Our target was an Lrp/AsnC family transcriptional regulator from Paludibacter: MAHTLDKLDRKILHYISQNARTPFLEIARECNVSGAAIHQRVQKLVNQGVIRNSEFVIDQYKVGYQTCAYIGIVLKNNIEFQAVVDHIKEIPEIVECHYTTGKYAMFIKMYAKDNRHLLRLILDKISTIPGVANTETFQLSLEEIFRRQLSTFGVDEEK

We began with this 65-residue minibinder: MIDELIEEILDVLERYMKTGDDRDLDELRRLLEEARRQGLDIRLTVVQDANGKFMVISVRNVKRR

Predicted structure:
């Protein structure tokens, strides 16, 4: 069931999606309501699961990771899926794992210190997982070309 | 040994990523073909853009009988 969001909810989501640290008092001023009203609405949005979490976006290059990659993983047999996922969970350099349609069973995102480390992880830790038939690795630049949030109003706009 | 070959591949790859020298690329290709003969198929493509050089890596274990 889709959550029913009013205009105030959507304005709050707009501000916090741009910066999770936006002070509630600042949002209250922009929305012409009390800070207490903002606090209550944010708590409601958290309780409803509209807001899942908040976290700082960290520049991984500046903490020592010089490479980032997506890796598509082809399985020998689809029955291996969960066992492979269980192994992947134990590799801390892997930060995302997604089920995919198409030729890959899963698509992961990982960071490494450098290209040597990346290749070693692929060869020693990922390709050796029982059930993995093939990997295809696509390096990413660490600087995103762009990042944006979807409009918190766009679902309700008439076209 | 396949482990020693992998270390050599990594050394040459690291040099090629810094230099862009076609002689390093040629050496890398020879090493990758040797790895394939020993049962490890590593295919590398290097893509260069404004942010530098990047690898696209495909790895498959190819065991010869």
């Amino acid at each position: 069931m889709a959550h029913t969001l009013d205009k105030l909810d959507r304005k709050i989501l707009h501000y916090i999606s741009q910066n999770a640290r936006t002070p509630f008092l600042e949002i209250a001023r922009e929305c012409n309501v009390s800070g207490a009203a903002i606090h209550q609405r944010v708590q409601k949005l958290v309780n409803q699961g509209v807001i899942r979490n908040s976290e700082f976006v960290i520049d991984q290059y500046k903490v020592g990771y010089q490479t980032c990659a997506y890796i598509g993983i082809v399985l020998k047999n689809n029955i291996e899926f969960q066992a492979v996922v269980d192994h992947i969970k134990e590799i801390p350099e892997i930060v995302e794992c997604h089920y995919t349609t198409g030729k890959y069973a899963m698509f992961i995102k990982m960071y490494a210190k450098d290209n040597r480390h990346l290749l070693r992880l692929i060869l020693d830790k990922i390709s050796t997982i029982p059930g993995v038939a093939n990997t295809e690795t696509f390096q990413l630049s660490l600087e995103e070309i762009f990042r944006r949030q979807l409009s918190t109003f766009g679902v309700d706009e008439e076209k | 040994m396949i482990d020693e070959l992998i270390e050599e591949i990594l050394d040459v790859l690291e040099r090629y990523m810094k230099t862009g020298d076609d002689r390093d690329l040629d050496e890398l290709r020879r090493l990758l073909e040797e790895a394939r003969r020993q049962g490890l198929d590593i295919r590398l493509t290097v893509v260069q853009d404004a942010n530098g050089k990047f690898m696209v890596i495909s790895v498959r274990n190819v065991k010869r009988r």

The site had two parts: a target helix bearing R116, L119, R120 and L123, and a target strand running through T135 and T137. The binder's first helix met the arginines with E7, D11 and E14 and laid L10 against L119. Its second strand paired with the target strand through the backbones of I57 and V59.

Every structure and binding outcome here was predicted by computer rather than measured. Each mutant was built on the best design so far, the parent sequence.

## Mutant 1

Carrying L10->W and E14->Q, the binder was predicted to interact more weakly than the parent sequence. L10 had nestled among the target's R116, L119 and R120, while E14 paired with R116. No reliable pose emerged, so we can only suspect crowding or the lost charge.

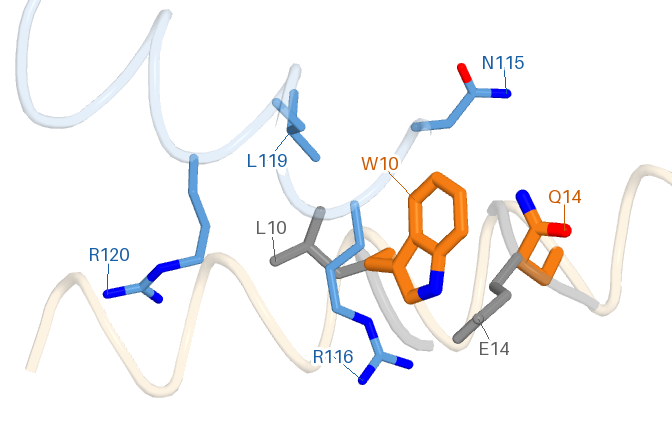
L10->W and E14->Q near target R116, L119 and R120, with old side chains gray, new ones orange and target residues blue. Dashes in these pictures mark polar contacts in a single prediction; only those that persist from model to model count as bonds in the text.

## Mutant 2

With E14->R, I57->Y, R60->K and N61->S in place, the binder underperformed the parent sequence in the prediction. Its placement was uncertain. Arginine at 14 may have repelled the target's R116, and tyrosine may have fitted poorly where I57 had touched target L119 and T137.

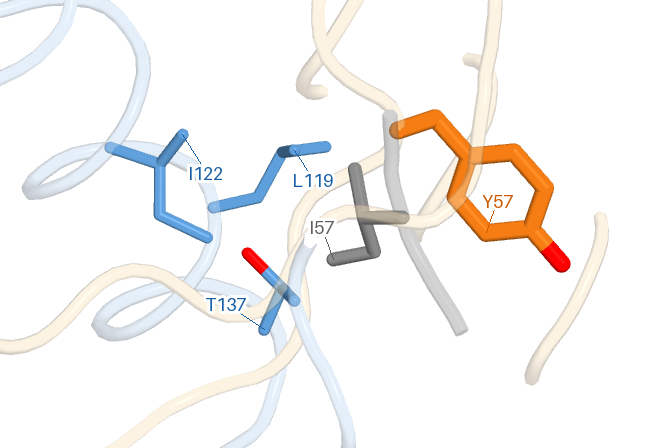
I57->Y laid onto the parent's pose, beside target L119, I122 and T137.

## Mutant 3

Against the target, the D11->A, I57->R mutant was predicted to perform worse than the parent sequence. It found no convincing pose. Alanine could not keep the salt bridge to target R116, and arginine plausibly brought a charge too near the greasy target L119.

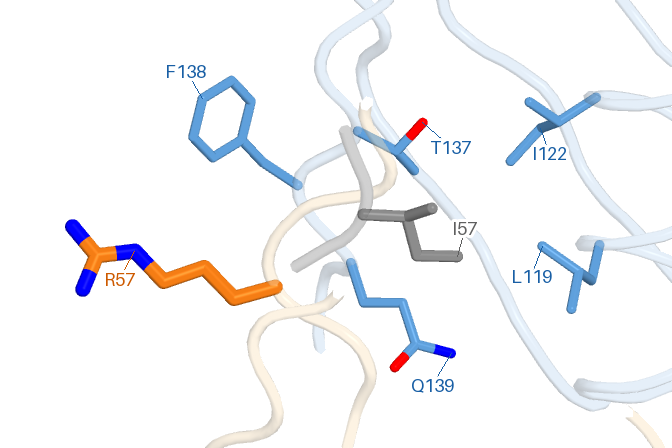
I57->R laid onto the parent's pose, near target L119, I122 and T137.

## Mutant 4

Carrying I42->G and I57->Y, the binder formed a weaker modelled interaction than the parent sequence. Glycine removed the side chain that had rested on target L123 and may have loosened the binder's first strand. Without a dependable structure, tyrosine remained equally suspect.

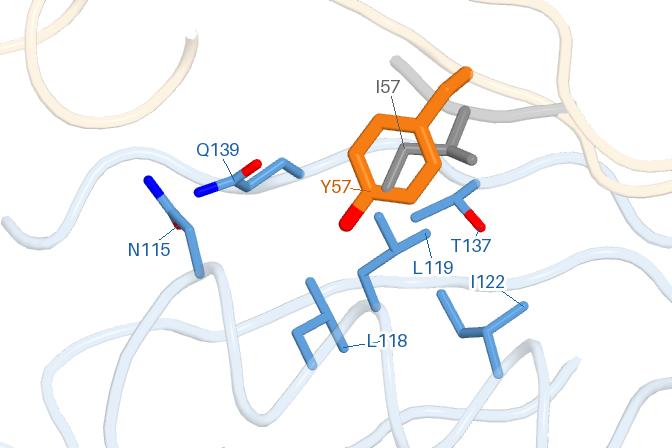
I57->Y among target L118, L119, I122 and T137.

## Mutant 5

With F54->N and I57->M in place, the binder roughly matched the parent sequence in predicted binding, and the parent stayed. Position 54 lost its contact with target Q139, and M57 only grazed target T137. Those thinner contacts did not explain the tie.

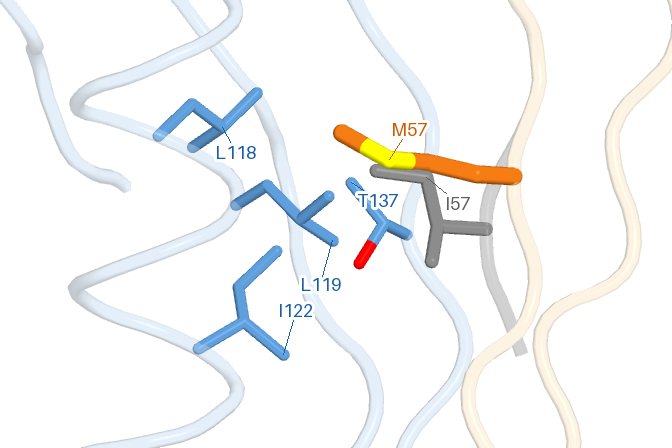
I57->M beside target L118, L119, I122 and T137.

## Mutant 6

The L10->D, V59->A mutant was computed to perform worse than the parent sequence. It could not be placed reliably. Both mutations probably cost hydrophobic packing, since L10 had covered the target's L119, and V59 its I122 and L123.

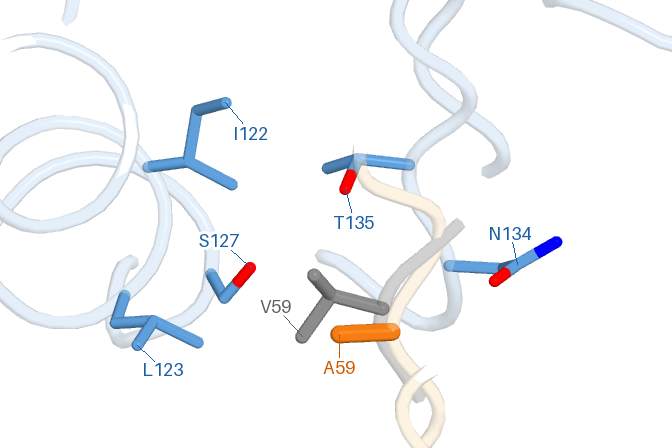
V59->A laid onto the parent's pose, near target I122, L123 and T135.

## Mutant 7

Carrying M55->F and I57->M, the binder formed a stronger predicted interaction than the parent sequence, and both mutations were kept. M55 had leaned on target N115; the ring also reached L118, L119 and Q139. M57 touched target L119 and I122 and preserved the strand pairing. Fuller coverage of this hydrophobic patch likely helped, though neither mutation was tested alone.

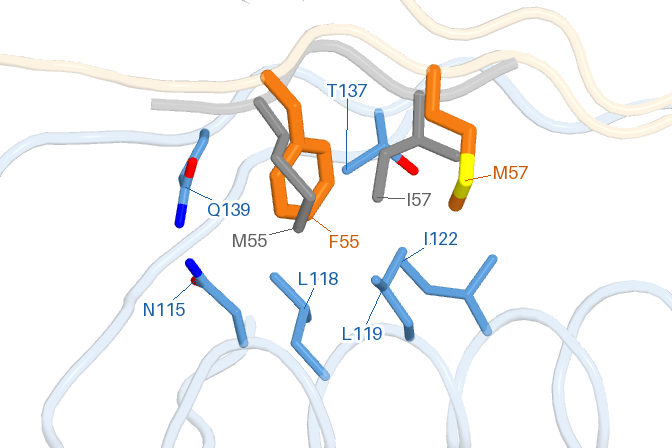
M55->F and I57->M with target N115, L118, L119, I122 and Q139.

## Mutant 8

With E14->D and F54->Q in place, the binder was expected to underperform the new parent sequence. Aspartate, one carbon shorter, lost the salt bridge to target R116. F54 had spanned target Q139, L140 and S141, whereas glutamine met only Q139. Either loss could have mattered.

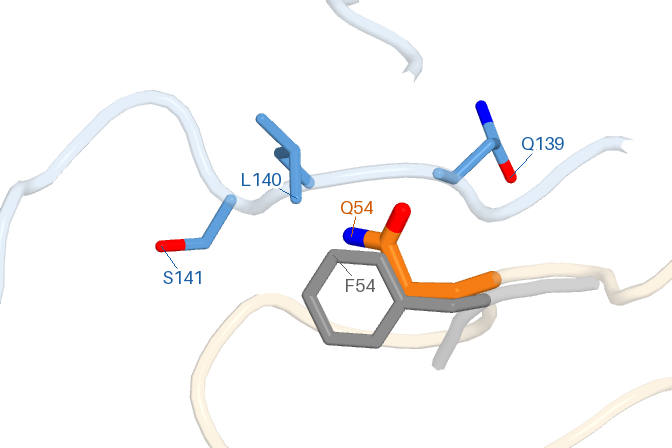
F54->Q beside target Q139, L140 and S141.

## Mutant 9

The M17->L, F54->Q mutant performed worse than the parent sequence in the prediction. Position 17 merely brushed target N115 either way, while Q54 gave up most of the ring's packing. That pointed toward position 54, although mutant 5 had tolerated losing the ring in another background.

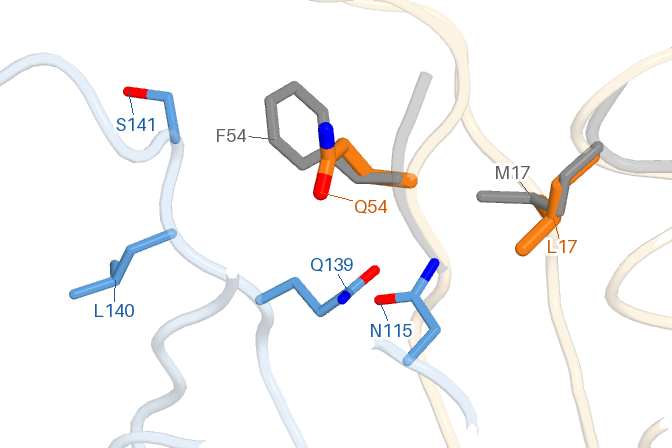
F54->Q and M17->L with target N115, Q139, L140 and S141.

## Mutant 10

Carrying I6->H, L10->V, D11->E and V56->T, the binder was predicted to interact more strongly than the parent sequence, and all four went forward. I6 had hardly reached target L123; histidine lay against it and hydrogen-bonded to D124. V10 kept the same neighbours, while E11 lost the salt bridge to target R116 and T56 the packing on target F138. Perhaps the histidine's gains outweighed those losses.

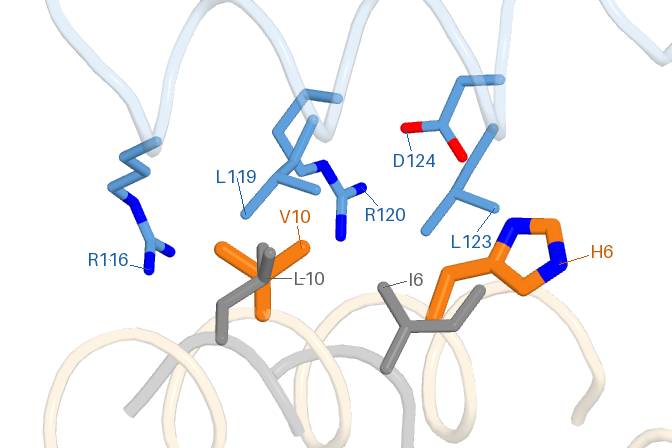
L10->V and I6->H against target R116, L119, R120, L123 and D124.

## Mutant 11

With D3->I, E14->W, M17->H and D49->S in place, the binder fell far below the parent sequence in predicted binding. No trustworthy pose remained. Removing D3 should have eased repulsion from target D124, but losing E14's salt bridge to target R116 and disturbing D49's hydrogen bond to target S141 may have cost more.

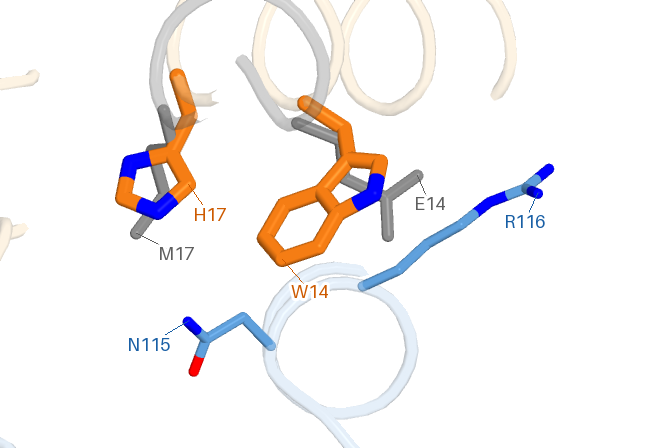
E14->W and M17->H near target N115 and R116.

## Mutant 12

The V10->I, E11->D mutant was predicted to perform better than the parent sequence and replaced it. Isoleucine added target L123 to valine's contacts, and the restored aspartate regained its salt bridge to target R116. Notice that reach seemed to matter as well as charge: the shorter acid made this bridge from position 11, the longer from 14.

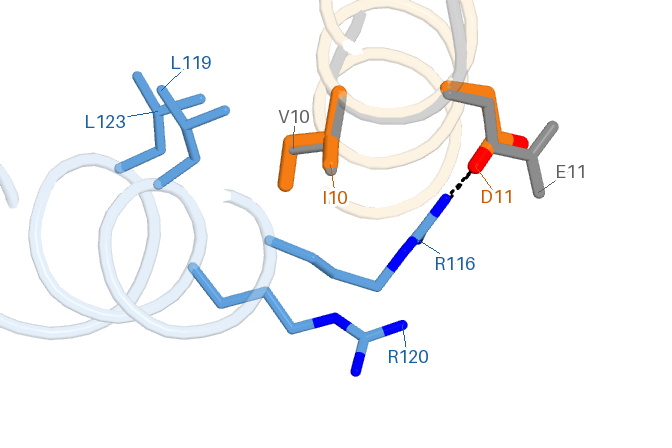
V10->I and E11->D with target R116, L119, R120 and L123.

## Mutant 13

Carrying E14->Q and T56->W, the binder formed a far weaker computed interaction than the parent sequence. Q14 traded the salt bridge with target R116 for a hydrogen bond. W56 settled against target E136 and F138, where threonine had made little contact. The lost charge may have hurt, but the contacts did not explain so large a drop.

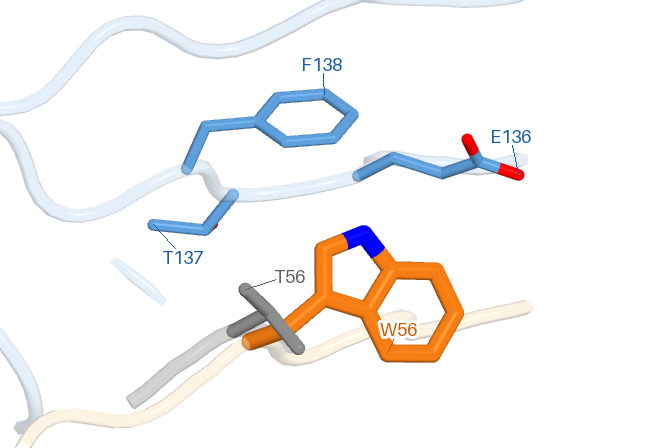
T56->W beside target E136, T137 and F138.

## Mutant 14

With E7->K and N61->D in place, the binder was predicted to underperform the parent sequence by a wide margin. Its pose was unresolved. E7 had bridged target R116 and R120, which lysine would presumably repel. N61 had hydrogen-bonded to the backbone of target V132, and aspartate lacks its side-chain donor.

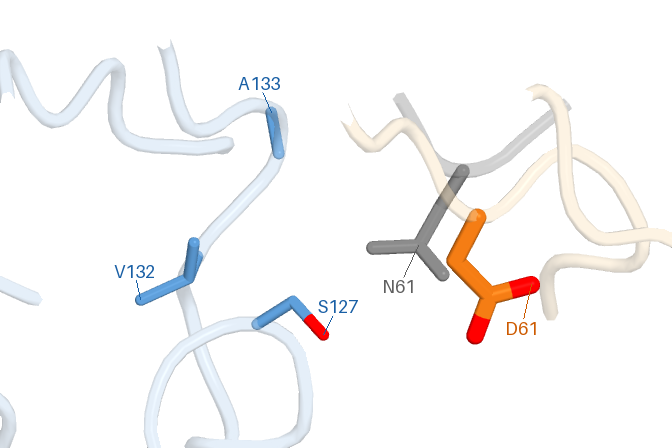
N61->D near target S127, V132 and A133.

## Mutant 15

The L13->Y, E14->H, F55->Q, N61->A mutant performed far worse than the parent sequence in the modelling. It had no credible placement. The old side chains had engaged the target's L119, R116, hydrophobic patch and V132 respectively, so several anchors probably failed together.

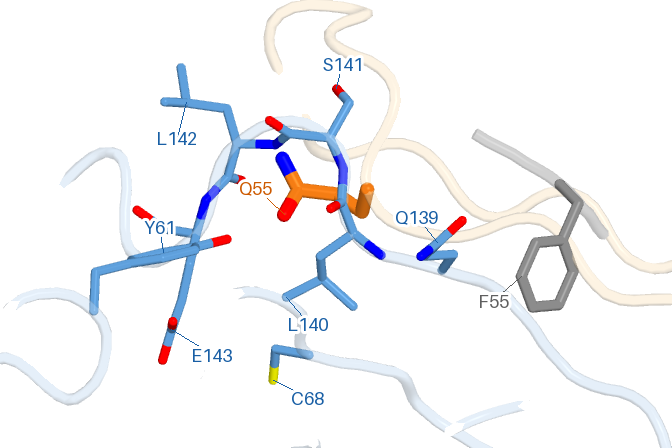
F55->Q laid onto the parent's pose, with target Q139, L140, S141 and L142.

## Mutant 16

Carrying S58->Y and V59->T, the binder formed a stronger predicted interaction than the parent sequence and became the new parent. Serine had only skimmed the target strand; tyrosine lay against N134 and hydrogen-bonded to it. Threonine, shaped like valine but bearing a hydroxyl, kept the backbone pairing and added hydrogen bonds to target S127 and T135. This polar end of the site apparently suited polar partners.

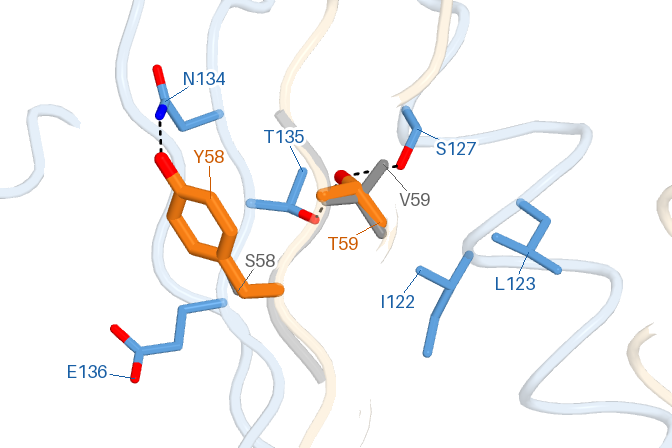
V59->T and S58->Y with target S127, N134 and T135.

## Mutant 17

With H6->W and Y58->Q in place, the binder was expected to underperform the parent sequence. Tryptophan touched target L119 and L123 but lost the hydrogen bond to D124, while position 58 switched from target N134 to E136. The new contacts seemingly did not repay the lost ones.

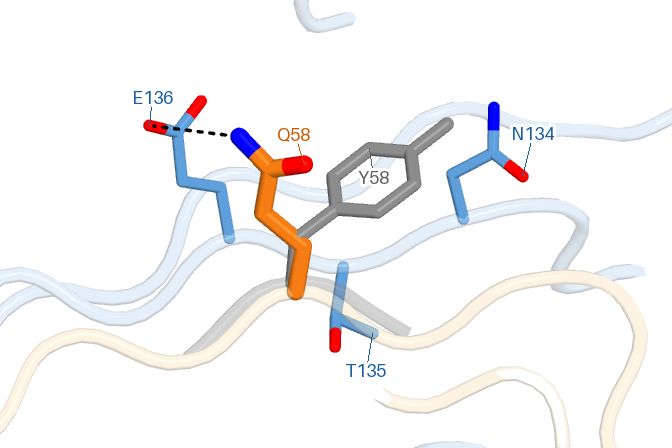
Y58->Q beside target N134, T135 and E136.

## Mutant 18

The H6->I, M17->L, D49->M, N51->K mutant was predicted to perform far worse than the parent sequence. Positions 6 and 49 lost their hydrogen bonds to target D124 and S141, and position 51 left target S141 and L142. L17's packing on target N115 and K51's salt bridge to target E143 apparently could not compensate.

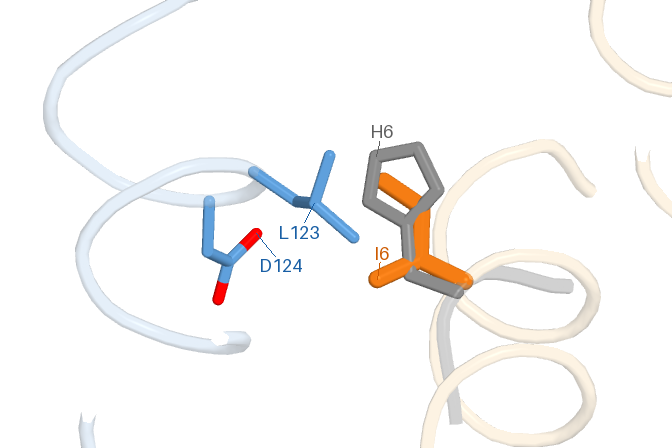
H6->I next to target L123 and D124.

## What the target wanted

The best design was mutant 16, predicted to bind far better than the start. It carried I6->H, L10->I, M55->F, V56->T, I57->M, S58->Y and V59->T: MIDELHEEIIDVLERYMKTGDDRDLDELRRLLEEARRQGLDIRLTVVQDANGKFFTMYTRNVKRR

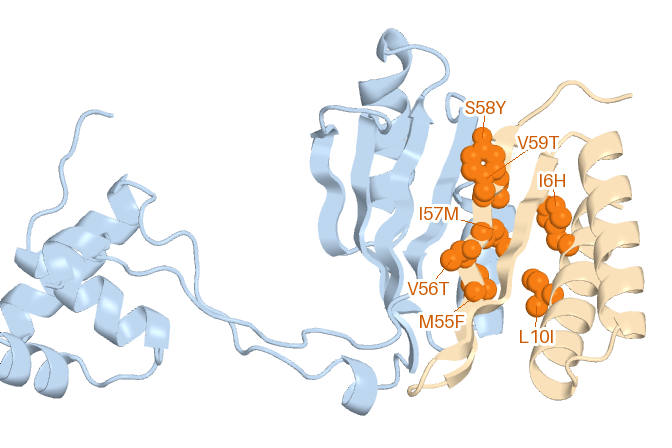
The whole final complex, with the target pale blue, the binder pale orange and side chains changed from the start as orange spheres.

So what should we take away? Because mutations always came in groups, each preference is an inference. The predictions favored a hydrophobic centre, with the binder's I10, F55 and M57 covering the target's L118, L119, I122 and L123. Beside it they favored acids, E7, D11 and E14, facing target R116 and R120.

Around the rim, they favored hydrogen bonds from binder to target: H6 to D124, D49 to S141, Y58 to N134, and T59 to S127 and T135. The backbones of binder positions 57, 59 and 61 paired with the target strand, and F54 lay over target Q139.

They disfavored designs that removed or reversed those three acids, put tryptophan or aspartate at 10, placed tyrosine or arginine at 57, or traded the rim's hydrogen bonds for hydrophobic bulk.